User: How can an antibody grip a surface that mixes acidic side chains, small hydrophobic patches and exposed backbone? The site spans a helix, a loop and a strand of an HTH bat-type domain-containing protein from Halomarina.

Target sequence: MTVVGKLSVRAEAFDLGRALVAQGVRFELERTVQCDSPLSLWVWTNDTGDYLDRVHERTTVTLDVVDHVDGGVLCTVARDPEASGPSLFDLFADAGMTILAGGGDDERWSFEVRAENRGDVDRFQRTATDHGIDVTVEGVQRLSGPATIQSALTDCQRQTLVAAYEGGYYDTPRRATLADFGEQFDITPRAVSQRLRRGVGNLVEATLIVE

Starting antibody Fv: VH: DVQLQESGPSLVKPSQTLSLTCSVTGDSISSSRWSWIRKFPGNRLEYMGYVFSSNYAGYNPSLKSRISITRDTSKNQYYLDLNSVTTEDTATYYCANSRGEYWGQGTLVTVSA VL: DIVLTQSPATLSVTPGNSVSLSCRASQSIGFNLHWYQQKSHESPRLLIKYAWLHSSGIPSRFRGRGRGTRFRLSINSVETEDFGMYFCQQVHSLNRTFGGGTKLEIK

Predicted starting complex, target first:
């Protein structure tokens, strides 16, 4: 039974949280549209230059600036080269959980996740504890309601479908091959085909199949 | 205010090791990144590398294994060692904090026989 | 290595006029580019951070823009104190390479 979990963790309990902590700064995850992409997050602060300077001067974390607005920057987070284990976000992925929303401040980070069942949330919490990360499960509730396009596809499926469309795989005559996307995503052409097939099947079920 | 000052020889013979010291005042070097940059005749700047901790430094790949950047927190100094120099290493050498806000005045090092 | 190509190599301008200097990266670096000024017999001076942010104490006549692979530094109403060398530096990778520089000189 599909569930939505609400999780929290103290900023000081995980490596990235400790590196990013600063008074008066708030963080908000951006939903990544790319498979295996670096973590992307908004940093909301009154002085983005000062914040970026402090992180880059005083930690081993690199925040690559991707975009900016008044009062905020969108960054990708380079993996800390001194990290010696999976990140908190690797643990979410390993547990088969999809992050629906996430963010934090200098005290706590909160996450809303989708999982196939309560057991996946419990497994995630145990795995996080094994890595020294104390995660609080604030609540778990059954997900009810119709599936949406956003929930019908994994990030990898959506990214691969978009790349195939934009690259001309679906044109007549075709402008791209499965091998092109295999090279792009560092997977075999067979894995690309399977991902595209699963993605299309999920879209058909979510949008075209009426109960 | 943070101040940086380069010191060391102004003349080095080919095949020897070029050794420079950066003395930092106004801030501790302990948990920050500190860089070496050089400017060649003809106004080309080259990033040489940085040091962050005793066990963590990064170097320009073109300088391969002949460069070493180290620090001594008790003296609040960090160092450049460049081995096996040639006349092509003649340049003005700068120390700087890694974000580029504070620079030393630069020291010209000439490599010649 | 990320290669930064600055153009033009030399730019002659009459004080009071405005100029624009270019820096092109060999790959996308987002906004991760700094601009420096270096006058004769001085150390480099950080002007612009992250393509758009002023360093402390930098006059508003200096403006940076660009993202990805194409960046510009504009100087509105050039003053006599602005003549010298200008360098871009990418801070996307740990090997923080510089461009070849643009010399701004009096016409």
């Amino acid at each position: 039974m599909t569930v939505v979990g609400k999780l929290s963790v103290r900023a000081e309990a995980f490596d990235l949280g400790r590196a990013l902590v600063a008074q008066g700064v708030r963080f908000e995850l951006e939903r990544t549209v790319q498979c295996d992409s670096p973590l992307s997050l908004w940093v909301w602060t009154n002085d983005t230059g000062d914040y970026l300077d402090r992180v880059h001067e005083r930690t081993t974390v690199t925040l690559d600036v991707v975009d900016h607005v008044d009062g905020g920057v969108l960054c990708t987070v380079a993996r800390d080269p001194e990290a010696s284990g999976p990140s908190l976000f690797d643990l979410f992925a390993d547990a088969g959980m999809t992050i629906l929303a996430g963010g934090g401040d200098d005290e706590r980070w909160s996450f809303e996740v989708r999982a196939e069942n309560r057991g996946d949330v419990d497994r995630f919490q145990r795995t996080a504890t094994d890595h020294g990360i104390d995660v609080t499960v604030e609540g778990v509730q059954r997900l009810s309601g119709p599936a949406t396009i956003q929930s019908a596809l994994t990030d990898c499926q959506r990214q691969t479908l978009v790349a195939a469309y934009e690259g001309g795989y679906y044109d007549t005559p075709r402008r791209a091959t499965l091998a092109d996307f295999g090279e792009q995503f560092d997977i075999t052409p067979r894995a690309v085909s399977q991902r595209l097939r699963r993605g299309v099947g999920n879209l058909v079920e979510a949008t075209l199949i009426v109960e | 205010d943070v101040q940086l000052q380069e010191s060391g020889p102004s003349l080095v013979k080919p095949s020897q090791t070029l050794s420079l010291t950066c003395s930092v005042t106004g801030d501790s070097i302990s948990s920050s990144r500190w860089s070496w940059i050089r400017k060649f005749p003809g106004n080309r700047l080259e990033y040489m590398g940085y040091v962050f901790s005793s066990n963590y430094a990064g170097y320009n790949p073109s300088l391969k294994s002949r460069i070493s950047i180290t620090r001594d927190t008790s003296k609040n100094q960090y160092y450049l060692d460049l081995n096996s120099v040639t006349t092509e290493d003649t340049a003005t050498y700068y120390c700087a904090n890694s974000r580029g806000e504070y620079w030393g005045q630069g020291t010209l090092v000439t490599v010649s026989a | 290595d990320i290669v930064l190509t600055q153009s033009p190599a030399t730019l002659s301008v009459t004080p009071g006029n405005s100029v624009s200097l270019s820096c092109r990266a060999s790959q996308s670096i987002g906004f991760n580019l700094h601009w420096y000024q270096q006058k004769s017999h001085e150390s480099p001076r950080l002007l612009i951070k992250y393509a758009w942010l002023h360093s402390s104490g930098i006059p508003s006549r200096f403006r940076g823009r660009g993202r990805g692979t194409r960046f510009r530094l504009s100087i509105n109403s050039v003053e006599t104190e602005d003549f010298g060398m200008y360098f871009c530096q990418q801070v996307h990778s740990l090997n923080r390479t510089f461009g070849g520089g643009t010399k701004l000189e009096i016409k």

Advisor: It has to replace the water around those polar groups with suitable partners while covering the hydrophobic patches. All structures and binding effects here are computational predictions, with no experimental measurements behind them.

Numbering is sequential along each chain. Antibody residues carry HC or LC, for heavy or light chain, and unlabelled residues are the target's. Each candidate is compared with the parent sequence, the best design so far.

User: What does LC L94G, in CDR-L3, do?

Advisor: Predicted affinity rises. Neither leucine nor glycine makes a steady target contact, but neighbouring LC Ser93 gains hydrogen bonds to Asp64, and LC Asn32 settles against Val65. Glycine's flexibility may let the loop fit better. This becomes the parent sequence.

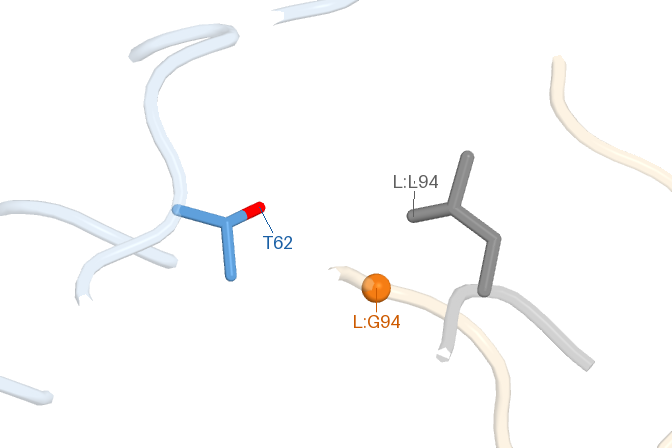
LC L94G near Thr62, with the old side chain gray, the new one orange and target residues blue. Here and below, any dashes link polar atoms that lie close in one sampled model; the discussion ignores those that don't recur across predictions.

User: What about HC S32G in CDR-H1 with LC G30H in CDR-L1?

Advisor: The pair is predicted to be advantageous, and both are kept. HC Gly32 trades serine's contacts with Glu57 for a hydrogen bond between backbones. LC His30 rests on Val66, where glycine only grazed Val65. These gains apparently outweigh losing the LC Ser93 bonds and bringing HC Glu101 near the like-charged Asp53, though neither replacement can be credited alone.

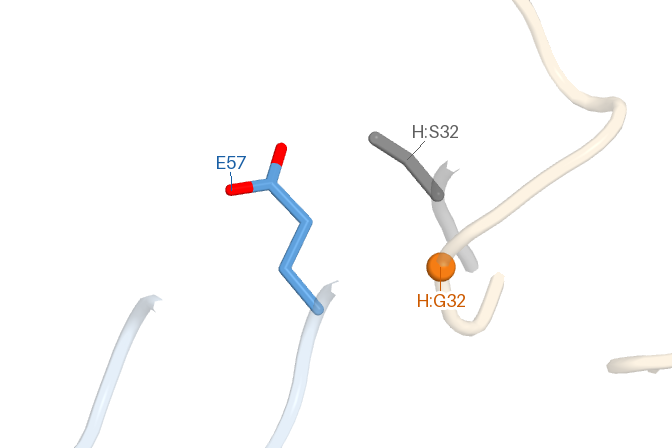
HC S32G beside Glu57.

User: How does HC N55I fare with LC Y50V and V91L?

Advisor: This candidate is expected to be a much weaker binder, with no reliable binding arrangement. In the parent sequence, LC Tyr50 in CDR-L2 covers Leu52 and Val65 and hydrogen-bonds to His56, while the other two residues hardly reach the target. Valine lacks tyrosine's reach and hydroxyl, making it the likeliest cause.

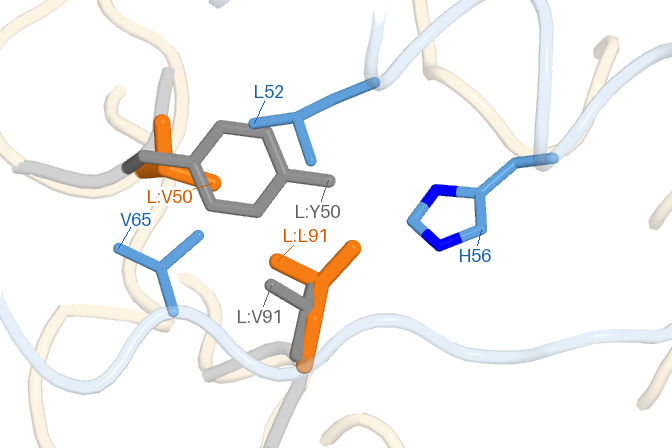
LC Y50V and V91L overlaid on the parent pose, with Leu52, His56 and Val65.

User: And LC N32Y, in CDR-L1?

Advisor: It is predicted to be severely damaging. LC Asn32 fits against Asp64 and Val65 and hydrogen-bonds to the Val65 backbone. With tyrosine, the complex cannot be modelled confidently, perhaps because a bulky ring cannot stand in for a small amide there.

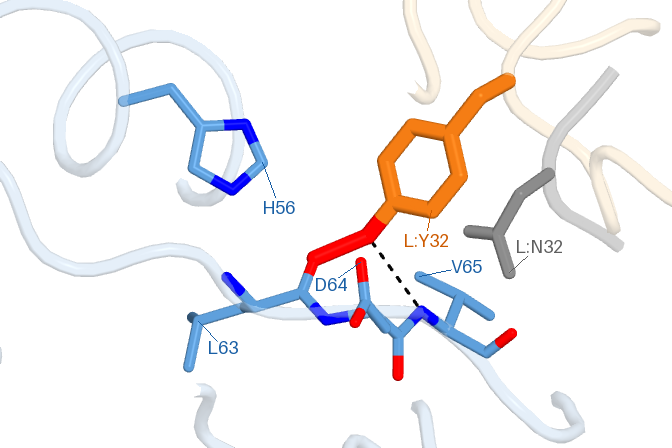
LC N32Y with His56, Leu63, Asp64 and Val65.

User: Suppose HC R99K is combined with LC N32F and S93P?

Advisor: Predicted affinity falls sharply, and the binding position becomes uncertain. HC Arg99 in CDR-H3 had touched Asp53 and formed a salt bridge with Glu57, while LC Ser93 had no steady contact. Any of the three could contribute, but another ring replacing LC Asn32 fits the previous result.

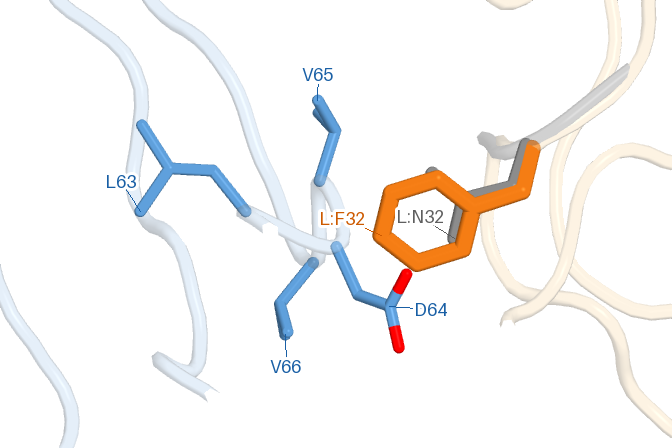
LC N32F overlaid on the parent pose, with Leu63, Asp64, Val65 and Val66.

User: What happens with HC R33Y in CDR-H1 and HC S53N in CDR-H2?

Advisor: The candidate is far inferior by the score and has no dependable pose. HC Arg33 had hydrogen-bonded to the Thr60 backbone, whereas HC Ser53 had no lasting contact. Losing a flexible, positive hydrogen-bond donor is the more plausible explanation.

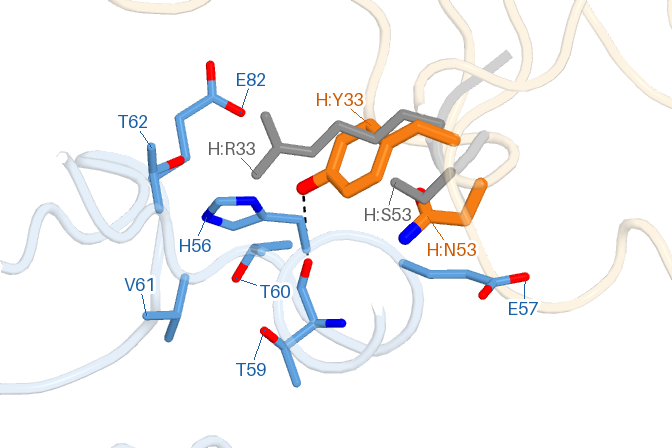
HC R33Y and S53N near His56, Glu57 and the stretch from Thr59 to Thr62.

User: How about LC F31S with LC Y50L?

Advisor: A much weaker binder is expected, with no convincing placement on the target. LC Phe31 in CDR-L1 lies along Val65 through His68, its backbone bonded to that of Val65. Serine cannot cover that stretch, and leucine cannot supply the bond from LC Tyr50 to His56. Either loss might be enough.

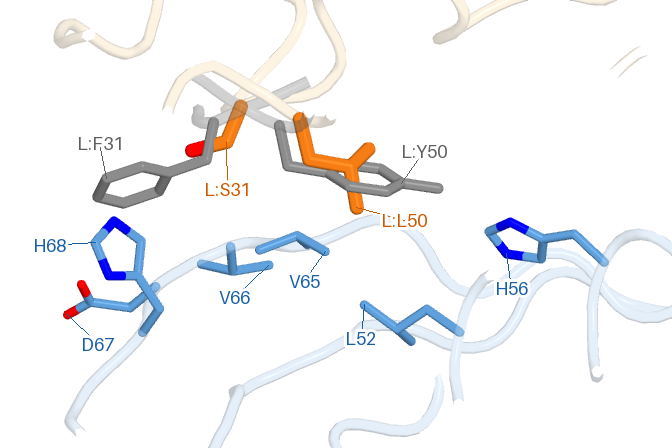
LC F31S and Y50L with Leu52, His56 and Val65 through His68.

User: What is the effect of HC Y56P, in CDR-H2?

Advisor: It is predicted to be tolerated, with essentially no change, so the parent sequence stays. Tyrosine's contacts with Pro81 and Glu82 disappear, while LC Trp52 gains one with Thr48. The tyrosine seems to add little at this edge of the site.

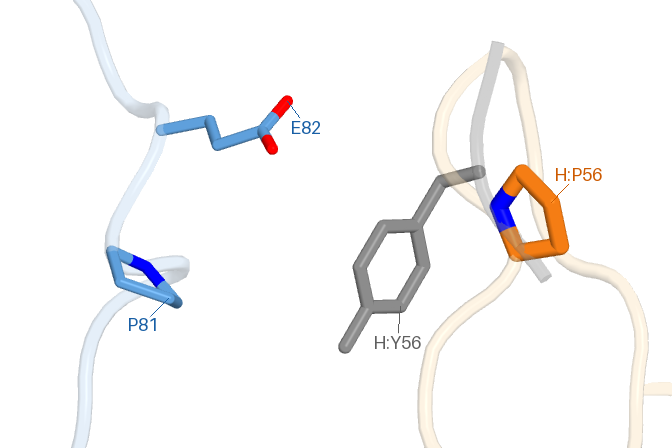
HC Y56P with Pro81 and Glu82.

User: And LC L53M in CDR-L2 with LC H92N in CDR-L3?

Advisor: Predicted affinity falls. Methionine sits closer to Gly49 than leucine did, and asparagine, like histidine, only brushes Asp64. LC Ser93 regains its bonds to Asp64, but LC Trp52 loses Val65. That lost hydrophobic contact may matter, though these mixed changes give no clear explanation.

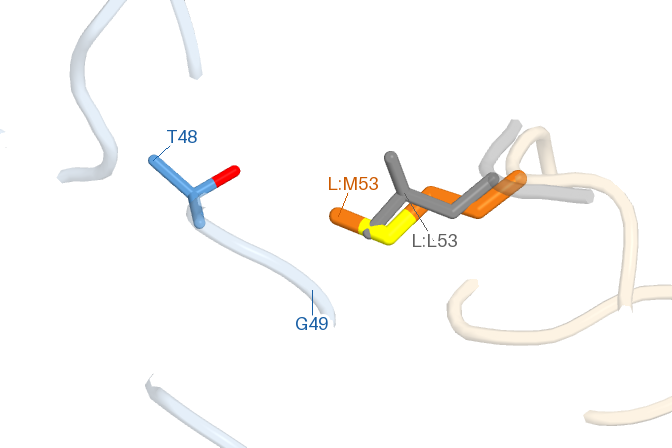
LC L53M with Thr48 and Gly49.

User: What do LC F31I and LC L53V do together?

Advisor: They are predicted to be strongly damaging, leaving no trustworthy pose. LC Leu53 only skimmed Thr48 and Gly49, so suspicion falls on LC position 31. Isoleucine is hydrophobic, but its branched shape may be a poor substitute for a flat ring along the strand.

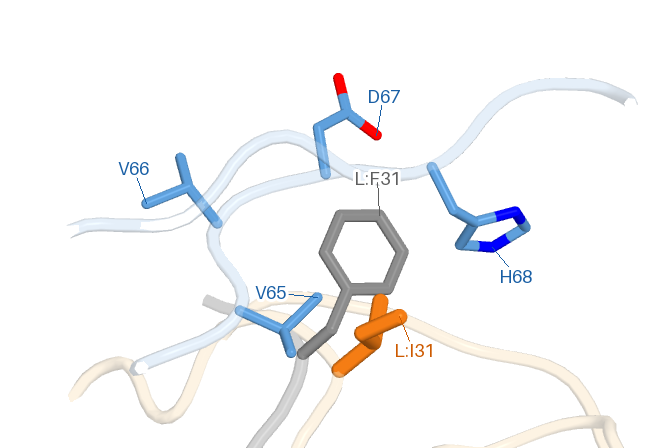
LC F31I with Val65, Val66, Asp67 and His68.

User: What about LC F31Y?

Advisor: This candidate is expected to be a stronger binder and becomes the parent sequence. Tyrosine keeps the backbone bond to Val65 and the coverage through His68, while LC Trp52 picks up Thr48. The hydroxyl may suit the polar surroundings, but it makes no identified bond, so the contacts do not fully explain the gain.

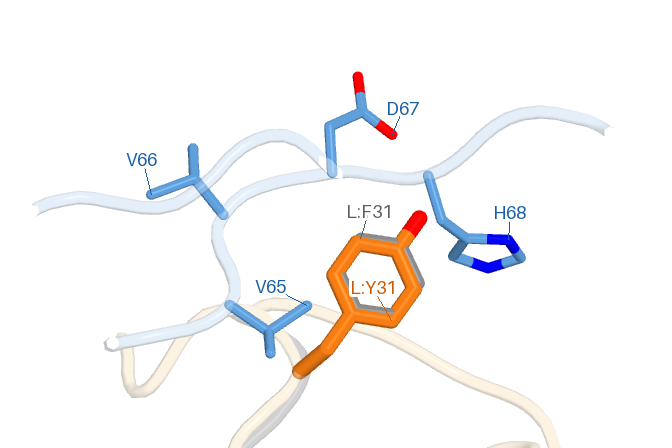
LC F31Y with Val65, Val66, Asp67 and His68.

User: And LC H30Y, next door?

Advisor: Predicted affinity holds about level, and histidine stays. Either ring rests on Val66, suggesting that both serve the same purpose. LC Trp52 loses Thr48 without evident cost.

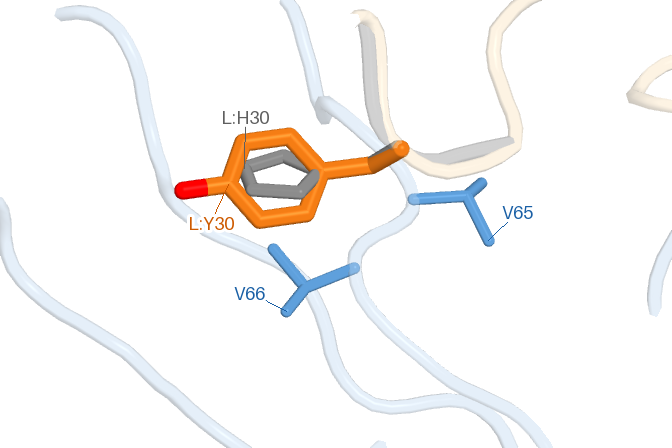
LC H30Y with Val65 and Val66.

User: How does the framework replacement LC K49T fare?

Advisor: It is inferior by the score. Lysine forms a salt bridge with Asp53, whereas short, neutral threonine makes no steady contact. LC Trp52 also leaves Thr48, but the lost charge pairing is the likelier cause.

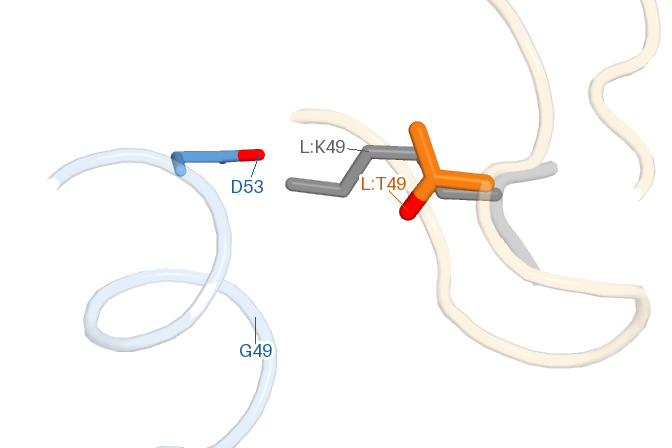
LC K49T with Gly49 and Asp53.

User: What follows from HC F52A, in CDR-H2?

Advisor: A weaker binder is expected. Phenylalanine spreads over Arg58, Thr59 and Thr60, while alanine scarcely reaches Thr60. HC Arg33 also exchanges its bonds to the His56 and Thr59 backbone for one to Thr62. The ring probably both covers the loop and helps position that neighbour.

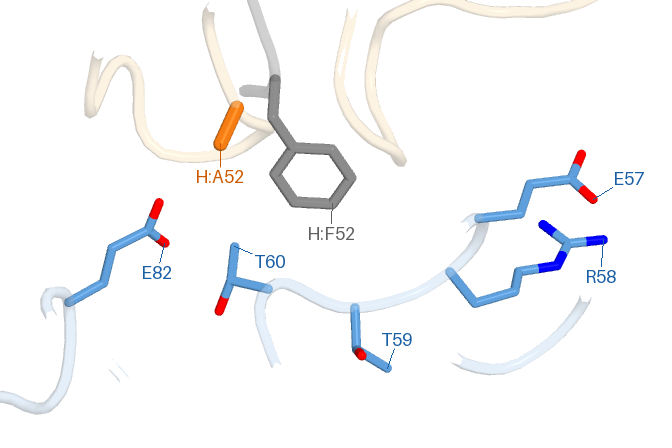
HC F52A with Glu57 through Thr60 and Glu82.

User: What about LC W52Y, in CDR-L2?

Advisor: The replacement is predicted to be damaging. Tryptophan spans Thr48, Val65 and His68, but tyrosine retains only His68. The smaller ring seems unable to cover the hydrophobic Val65.

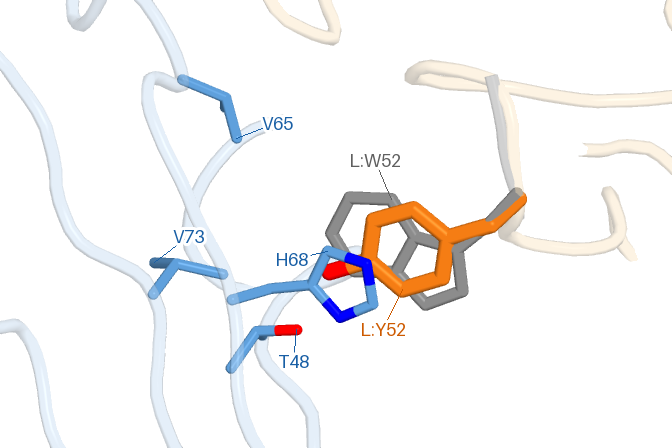
LC W52Y with Thr48, Val65, His68 and Val73.

User: And HC G32I and R33K together with LC H92F?

Advisor: This candidate is superior by the score, and all three are kept. HC Ile32 lies against Glu57 and Arg58, and the bond between backbones at Glu57 passes to HC Lys33. Lysine preserves arginine's bonds to the His56 and Thr59 backbone, while giving up those to Thr60 and Val61. LC Phe92 exchanges histidine's hydrogen bond to Asp64 for close packing, and LC Ser93 bonds to Asp64 again. Added packing with polar partners preserved may explain the gain, but no replacement is isolated.

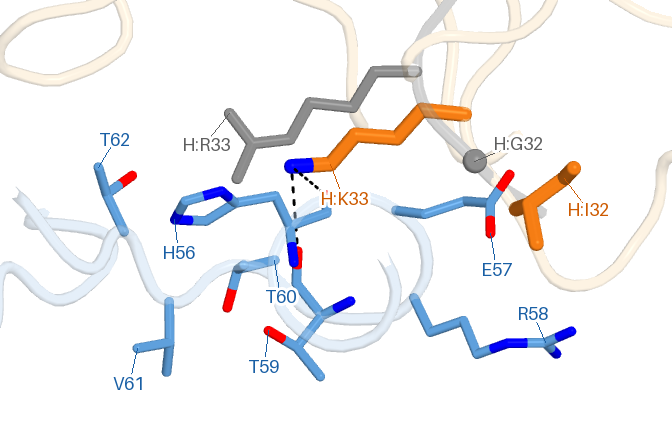
HC R33K and G32I with the target stretch from His56 to Thr62.

User: Which design is best overall?

Advisor: That last candidate, which is expected to be a much stronger binder than the start and has a confidently modelled interface. Relative to the start, it carries HC S32I and R33K, and LC G30H, F31Y, H92F and L94G.

Final sequence: VH: DVQLQESGPSLVKPSQTLSLTCSVTGDSISSIKWSWIRKFPGNRLEYMGYVFSSNYAGYNPSLKSRISITRDTSKNQYYLDLNSVTTEDTATYYCANSRGEYWGQGTLVTVSA VL: DIVLTQSPATLSVTPGNSVSLSCRASQSIHYNLHWYQQKSHESPRLLIKYAWLHSSGIPSRFRGRGRGTRFRLSINSVETEDFGMYFCQQVFSGNRTFGGGTKLEIK

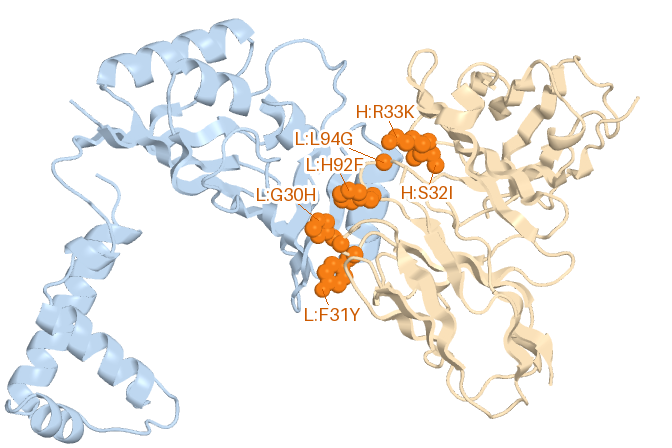
The final complex, with the target pale blue, the binder pale orange and side chains that differ from the start as orange spheres.

User: What does this target want from a binder?

Advisor: The predictions favor broad rings over its hydrophobic patches: tyrosine at LC 31 along Val65 through His68, tryptophan at LC 52 over Val65 and His68, and phenylalanine at HC 52 over Arg58 through Thr60. Tyrosine at LC 50 appears useful for combining coverage with a bond to His56, although it changes only alongside other residues.

Among polar contacts, they favor a small amide at LC 32 for the Val65 backbone, lysine at LC 49 for Asp53, and a long positive donor at HC 33 for the backbone around Thr59. The best design also retains HC Arg99 against Glu57. Glycine is preferred to leucine at LC 94, while HC 56 and LC 30 allow some variation.

They argue against shrinking the central rings, putting a ring at LC 32, or removing the positive charge that faces Asp53.